The target is a DUF4065 domain-containing protein from Synechococcus.

Target sequence: MSLMESSAMAVPVLRAGKHLAKMSGWTYSNLEMQKILYISHMVYLGQLHEPLLEGNFEAWDYGPVHPELYHHLSSYGAKSIPESAFENIKDLNKITHSKEMAVLKGVARNFHHPSGPTLIGITHQAKGAWRKRYKPETRGIIISNSDVFEEYEKRYTDQQQQTVRQ

Starting nanobody, numbered sequentially along the chain: EVQLVESGGGLVQPGGSLRLSCAASDYTISEYDMGWYRQAPGKGREFVAAIFFTGKTRYADSVKGRFTISRDNSKNTVYLQMNSLRAEDTAVYYCAAGLILLVGGPYWGQGTQVTVSS

The predicted pose of the binder on its target:
Amino acid sequence: MSLMESSAMAVPVLRAGKHLAKMSGWTYSNLEMQKILYISHMVYLGQLHEPLLEGNFEAWDYGPVHPELYHHLSSYGAKSIPESAFENIKDLNKITHSKEMAVLKGVARNFHHPSGPTLIGITHQAKGAWRKRYKPETRGIIISNSDVFEEYEKRYTDQQQQTVRQ
Amino acid sequence: EVQLVESGGGLVQPGGSLRLSCAASDYTISEYDMGWYRQAPGKGREFVAAIFFTGKTRYADSVKGRFTISRDNSKNTVYLQMNSLRAEDTAVYYCAAGLILLVGGPYWGQGTQVTVSS
Repeated sequence: MSLMESSAMAVPVLRAGKHLAKMSGWTYSNLEMQKILYISHMVYLGQLHEPLLEGNFEAWDYGPVHPELYHHLSSYGAKSIPESAFENIKDLNKITHSKEMAVLKGVARNFHHPSGPTLIGITHQAKGAWRKRYKPETRGIIISNSDVFEEYEKRYTDQQQQTVRQ
Repeated sequence: EVQLVESGGGLVQPGGSLRLSCAASDYTISEYDMGWYRQAPGKGREFVAAIFFTGKTRYADSVKGRFTISRDNSKNTVYLQMNSLRAEDTAVYYCAAGLILLVGGPYWGQGTQVTVSS
């Protein structure tokens, strides 16, 4: 039971979001968390062949968005998300969610680096899942886990054939 | 502050072998992705190999079967075993930490020169 559930169980986006926000010292906005969580989800799918997050991202005007997280945090607008936004949301478990926590931490470090544009630039690739699905002024367009995994594989192939920017 | 120190480069004949080391500080390599990149004169930096936090590895097509990336968590060190070296492997080799989608960095070592020449 635990092996199958552990290997097959994605985490709720609000628990992952809480962990990410806490790890930052409560400095991320809604949209910043969306970007970091999207990249984390893609990395997890590509490396572990399982989804990090329950549910799907959608293709919105400003990029991939996880609707449950977005709506939970919408009252804060562009402001940093405080600890009180996650009242009653359980922390990720250090033992059972160690892989999830490691991916979130690794991706977030790139976001915070003085050269932070590297992470942001990654999300705007022409071959990305968002670009493939996005239609102007249409909401609710699903970016499936298969779409996200395909983006990971295309990026890996592209990196093997291209010079890495400094 | 993350610091990466490469060592093990040098001059070697074609067909020879070298083992590069990358010692990390203030960065627990077992929890993160690590990689090796190289830069030949007049060219951009290119991906060579990565070891992910899960232990999974990936290699550039040009080095598959010849190079092996590994890590020793007790020494907080990543290695690149390079066998069957060719002239086209001549480059400065860089260790990288904090990889995202095999994009190197943001943390880099200063590099170690590998020269393959008769």

All structures and binding effects described here are computed predictions, which only experiments could confirm.

Q: The binder's K56, in CDR2, only grazes the target's Q47 and H49. What does K56T do?

A: It brings a large predicted gain, and this mutant becomes the baseline. T56 hydrogen-bonds to the backbone of target Q47. The pose shifts, and binder E31 forms a salt bridge with target R109, although binder Y32 loses its packing there. A short polar side chain probably secures this spot better than a long, flexible lysine, and the new pose may contribute too.

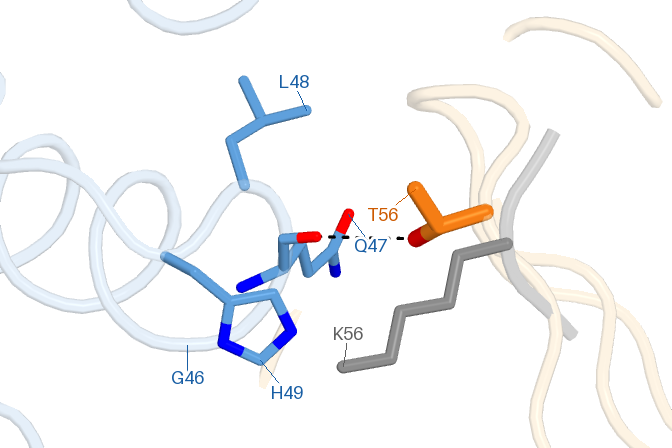
K56T beside target Q47 and H49, with the old side chain in gray, the new one in orange and target residues in blue. Each close-up shows one of several predicted models, with close polar atoms joined by dashes; the text goes by what most predictions agree on, which may be fewer bonds.

Q: In CDR3, L99 rests against the target's N110, H113 and S115. How does L99N fare?

A: Predicted affinity is essentially unchanged, so L99 stays. N99 lies against target L119 instead. Its CDR3 neighbors L101 and L102 pick up packing, while I100 loses a backbone hydrogen bond to target N110. These changes may simply cancel.

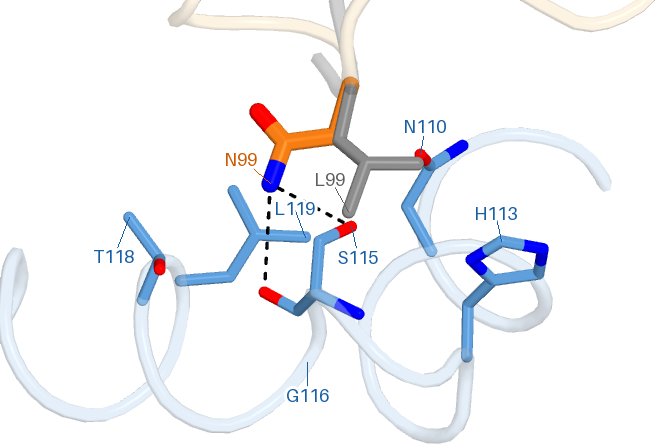
L99N with target N110, H113, S115 and L119.

Q: G105, also in CDR3, has only marginal contact with target Q159. What follows from G105L?

A: The substitution is predicted to improve binding and is carried forward. L105 itself merely brushes target T163, so its own contacts do not explain the result. The pose moves: binder R45 hydrogen-bonds to the backbone of target T163 and binder I100 packs against target Y156, while some other contacts disappear. Replacing a flexible glycine may steer the loop into a more favorable arrangement.

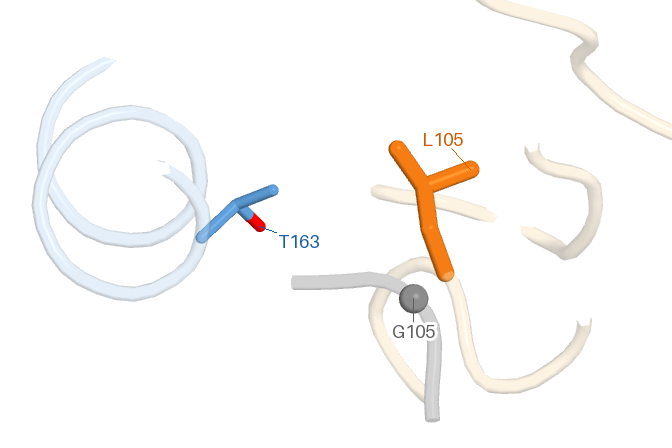
G105L near target T163.

Q: F53 in CDR2 lies against the target's V43, Q47 and V103. What happens with F53K?

A: Predicted affinity is much lower, and the baseline stands. The mutant has no reliable modelled pose, so its contacts cannot be read. A plausible reason is that the two target valines offer a greasy surface, with nothing to compensate a lysine's charge.

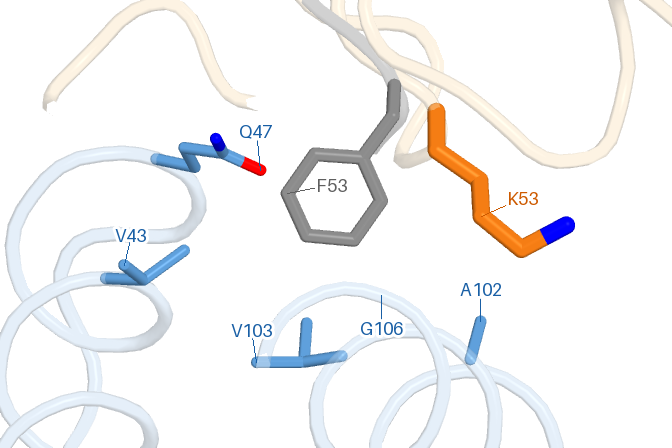
F53K with target V43, Q47 and V103.

Q: Next door, T54 hydrogen-bonds to target Q47 and packs against Q47 and L48. What is the effect of T54I?

A: This one is predicted to weaken binding, and T54 is kept. I54 still touches both target residues, but the hydrogen bond is gone, and binder F53 loses its packing on Q47. Isoleucine is branched like threonine but has no hydroxyl, which suggests that the polar contact is worth more here than extra hydrophobic surface.

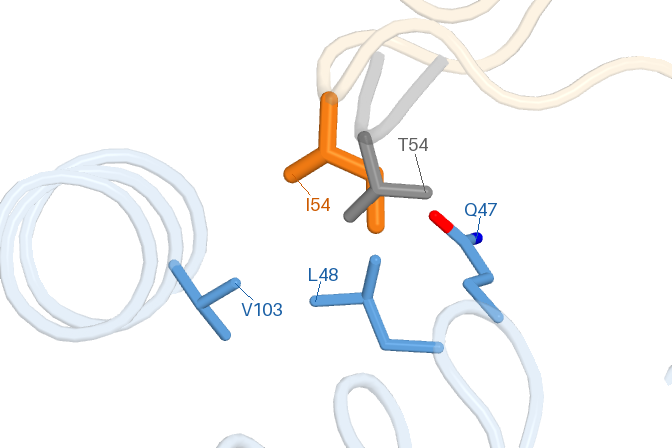
T54I beside target Q47 and L48.

Q: R58 in CDR2 makes a salt bridge with target E153 and leans on target Y156. What does R58F do?

A: The result is a large predicted loss, with no dependable pose, so R58 remains. A phenyl ring could in principle pack against a tyrosine, but it cannot pair with a glutamate. Losing that charge pairing is the likely cost.

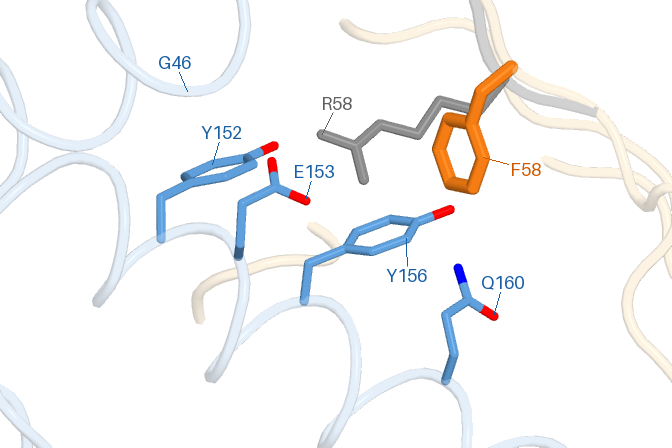
R58F overlaid on the baseline's pose, with target E153 and Y156.

Q: Back at T54, with its hydrogen bond to target Q47 and its packing on Q47 and L48, how does T54F fare?

A: It is predicted to impair binding severely and is dropped. F54 reaches the target's Y44, Q47, L48, K99 and V103, and bonds to Q47 through its backbone. But the pose shifts, and framework residues Y37 and R45 lose their hydrogen bonds to target Q160 and T163. The ring has no hydroxyl and seems to be accommodated at the expense of another part of the interface. A residue can touch more of the target while the design as a whole suffers.

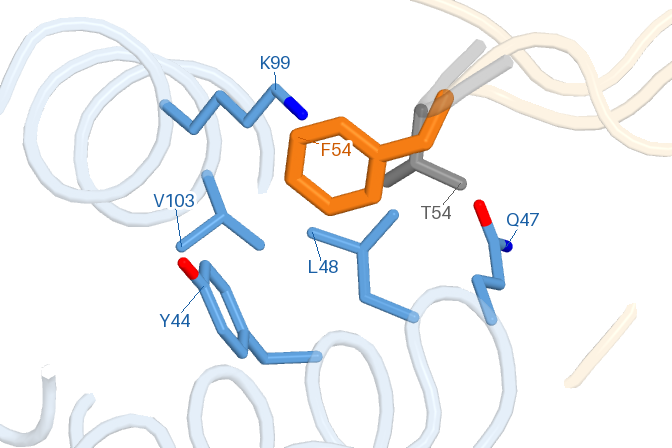
T54F among target Y44, Q47, L48, K99 and V103.

Q: G104 in CDR3 just skims target Q159. What comes of G104N?

A: Predicted affinity is lower, so the glycine stays. N104 makes no more of Q159 than glycine did, while the pose shifts and binder R45 loses its bond to the backbone of target T163. The loop may need glycine's small size or backbone freedom here, even though position 105 accepts leucine.

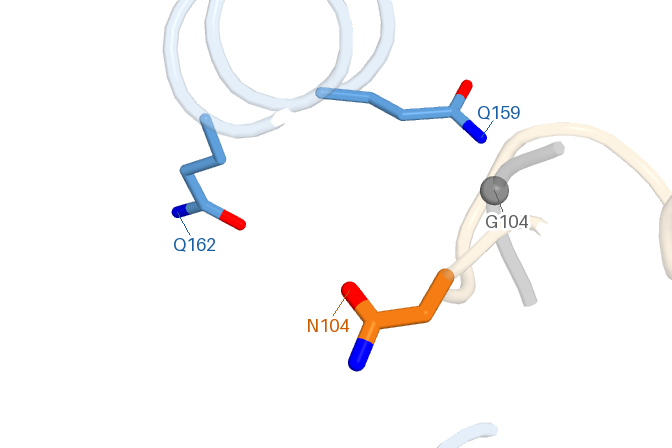
G104N near target Q159 and Q162.

Q: Y32 in CDR1 has no persistent contact with the target in the current baseline. What about Y32F?

A: Predicted binding holds level, and the baseline keeps Y32. F32 makes no lasting contact either. The tyrosine hydrogen-bonded to target K105 in the starting design, but in this pose its hydroxyl appears dispensable.

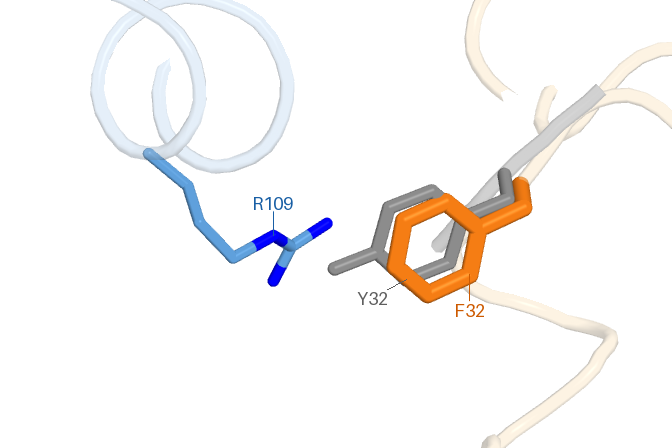
Y32F near target R109.

Q: E31, also in CDR1, forms a salt bridge with target R109. What does the shorter side chain of E31D do?

A: There is no appreciable change in predicted affinity, and E31 is retained. D31 makes the same salt bridge. The long, flexible arginine can presumably meet either acid.

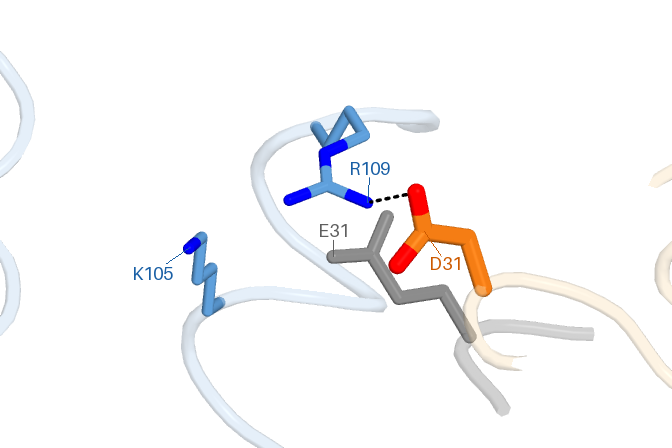
E31D with target K105 and R109.

Q: L102 in CDR3 sits at the edge of contact with the target's I39, V107, N110 and I122. How does L102N turn out?

A: It gives a predicted loss and is set aside. N102 packs against target Q159 instead, in a shifted pose. Binder R45 loses its bond to target T163, and binder I100 and L101 lose packing on target Y156 and R155, respectively, though they gain some elsewhere. A polar amide is probably a poor match for the mostly hydrophobic patch that leucine faces.

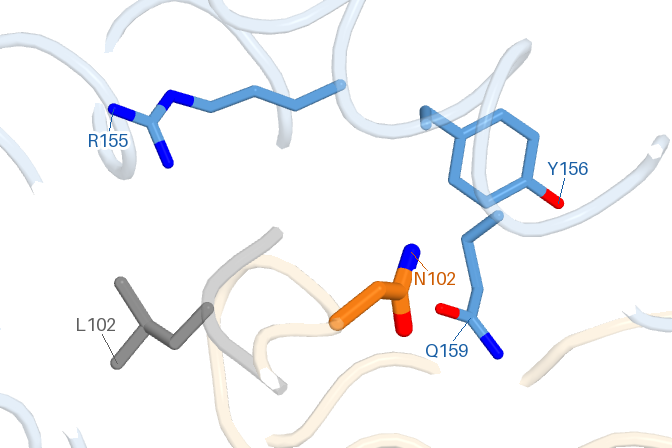
L102N with target R155, Y156 and Q159, the baseline binder overlaid on the mutant's pose.

Q: Starting again from L102 and its light contacts with that patch, what does the aromatic L102F do?

A: Predicted affinity is far lower, and leucine stays. F102 settles against a different surface, the target's M42, Y152, R155 and Y156. The pose moves, breaking the hydrogen bonds from binder Y37 and R45 to target Q160 and T163. Hydrophobicity alone is apparently not enough: both substitutions at 102 change the residue's partners and disturb the pose, so leucine's size and shape may help seat the loop.

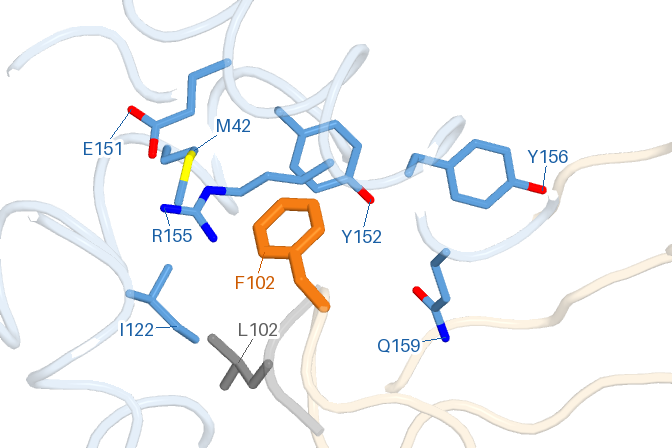
L102F with target M42, Y152, R155 and Y156.

Q: F53 still packs against target V43, Q47 and V103. What is the effect of F53L?

A: It is predicted to strengthen binding, and the mutant becomes the baseline. L53 packs only against target V103, but other binder residues gain: D33 recovers a hydrogen bond to target Q47, E31 packs against target K105, and L99 against target V107. Unlike lysine, leucine keeps the site nonpolar, and being smaller than phenylalanine it may let the surrounding loops settle closer.

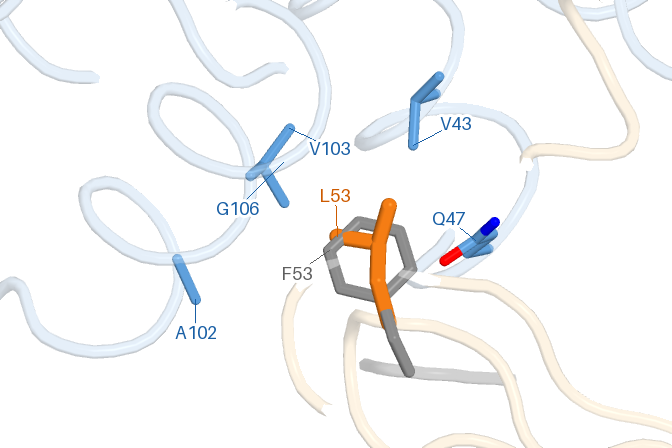
F53L with target V43, Q47 and V103.

Q: In this baseline, T54 bonds to target Q47 through both side chain and backbone, and packs against Q47 and L48. What happens with T54K?

A: A large predicted loss follows, and T54 is kept. No trustworthy pose emerges, so the reason is uncertain. Lysine removes the hydroxyl and puts a long, charged side chain near target L48 and K99, where it may be both crowded and repelled.

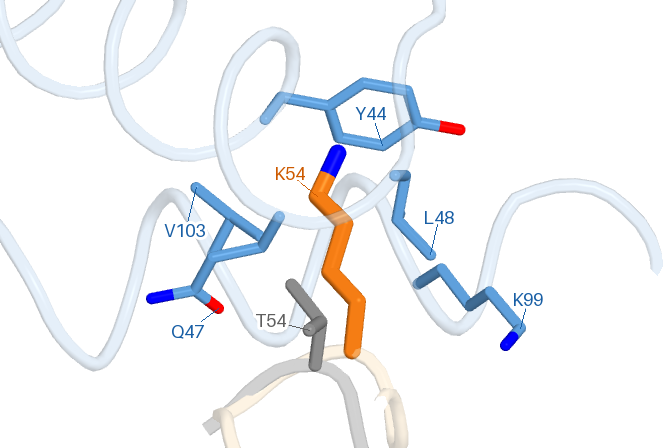
T54K overlaid on the baseline's pose, with target Q47, L48 and K99.

Q: L101 in CDR3 nestles among the target's M42, V43, Y152 and R155. What does its isomer do in L101I?

A: Predicted affinity is higher, and I101 joins the baseline. It keeps the packing against target V43, Y152 and R155, trades M42 for Y156, and adds a backbone hydrogen bond to R155. Since the two side chains are about equally hydrophobic, shape is the likely cause: branching nearer the backbone may position the loop better against this helix.

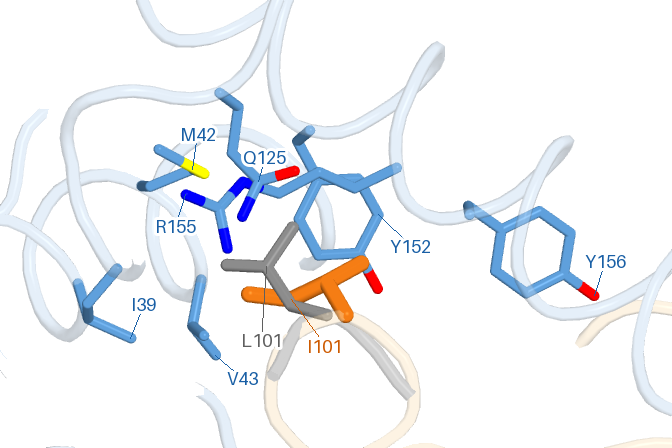
L101I among target M42, V43, Y152, R155 and Y156.

Q: T54 retains its hydrogen bonds to target Q47 and its packing on Q47 and L48. How does T54S compare?

A: The substitution is predicted to leave binding about the same, so threonine stays. S54 preserves the hydrogen bonds and the packing. Set beside isoleucine, phenylalanine and lysine, this suggests that the position needs a small side chain with a hydroxyl, while threonine's methyl group is optional.

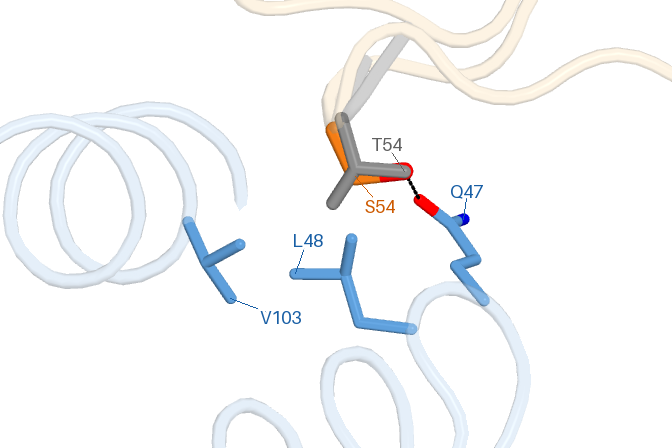
T54S beside target Q47 and L48.

The best design overall is F53L+K56T+L101I+G105L, with a large predicted gain over the starting nanobody and a confidently modelled interface.

Final sequence: EVQLVESGGGLVQPGGSLRLSCAASDYTISEYDMGWYRQAPGKGREFVAAIFLTGTTRYADSVKGRFTISRDNSKNTVYLQMNSLRAEDTAVYYCAAGLIILVGLPYWGQGTQVTVSS

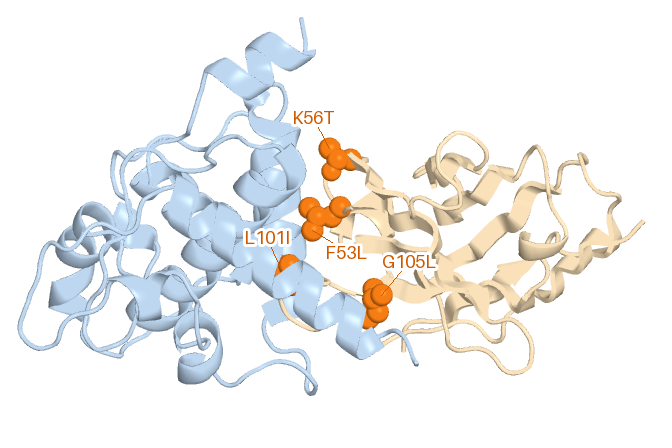
The whole final complex, with the target in pale blue, the binder in pale orange and the side chains that differ from the start as orange spheres.

What does this target want from a binder? Around target Q47, the predictions favor short polar side chains: threonine or serine at binder position 54 and threonine at 56, with D33 adding a hydrogen bond. Position 53 does best with a modest hydrophobic residue, leucine, against target V103. Charges are paired, with binder R58 facing target E153 and either acid at binder 31 facing target R109.

In CDR3, the predictions favor isoleucine at 101 against the target's V43, Y152, R155 and Y156, and leucine at 102, which in the final design packs against target I39, N110 and F111. Glycine at 104 and leucine at 105 seem to matter through loop shape. Framework Y37 and R45 hold the target's Q160, T163 and V164, while binder positions 32 and 99 tolerate the substitutions tried.

The predictions argue against lysine at 53, larger side chains without a hydroxyl at 54, phenylalanine at 58, asparagine or phenylalanine at 102, and asparagine at 104. They also disfavor local contacts won by pulling the framework out of its hydrogen bonds with the target.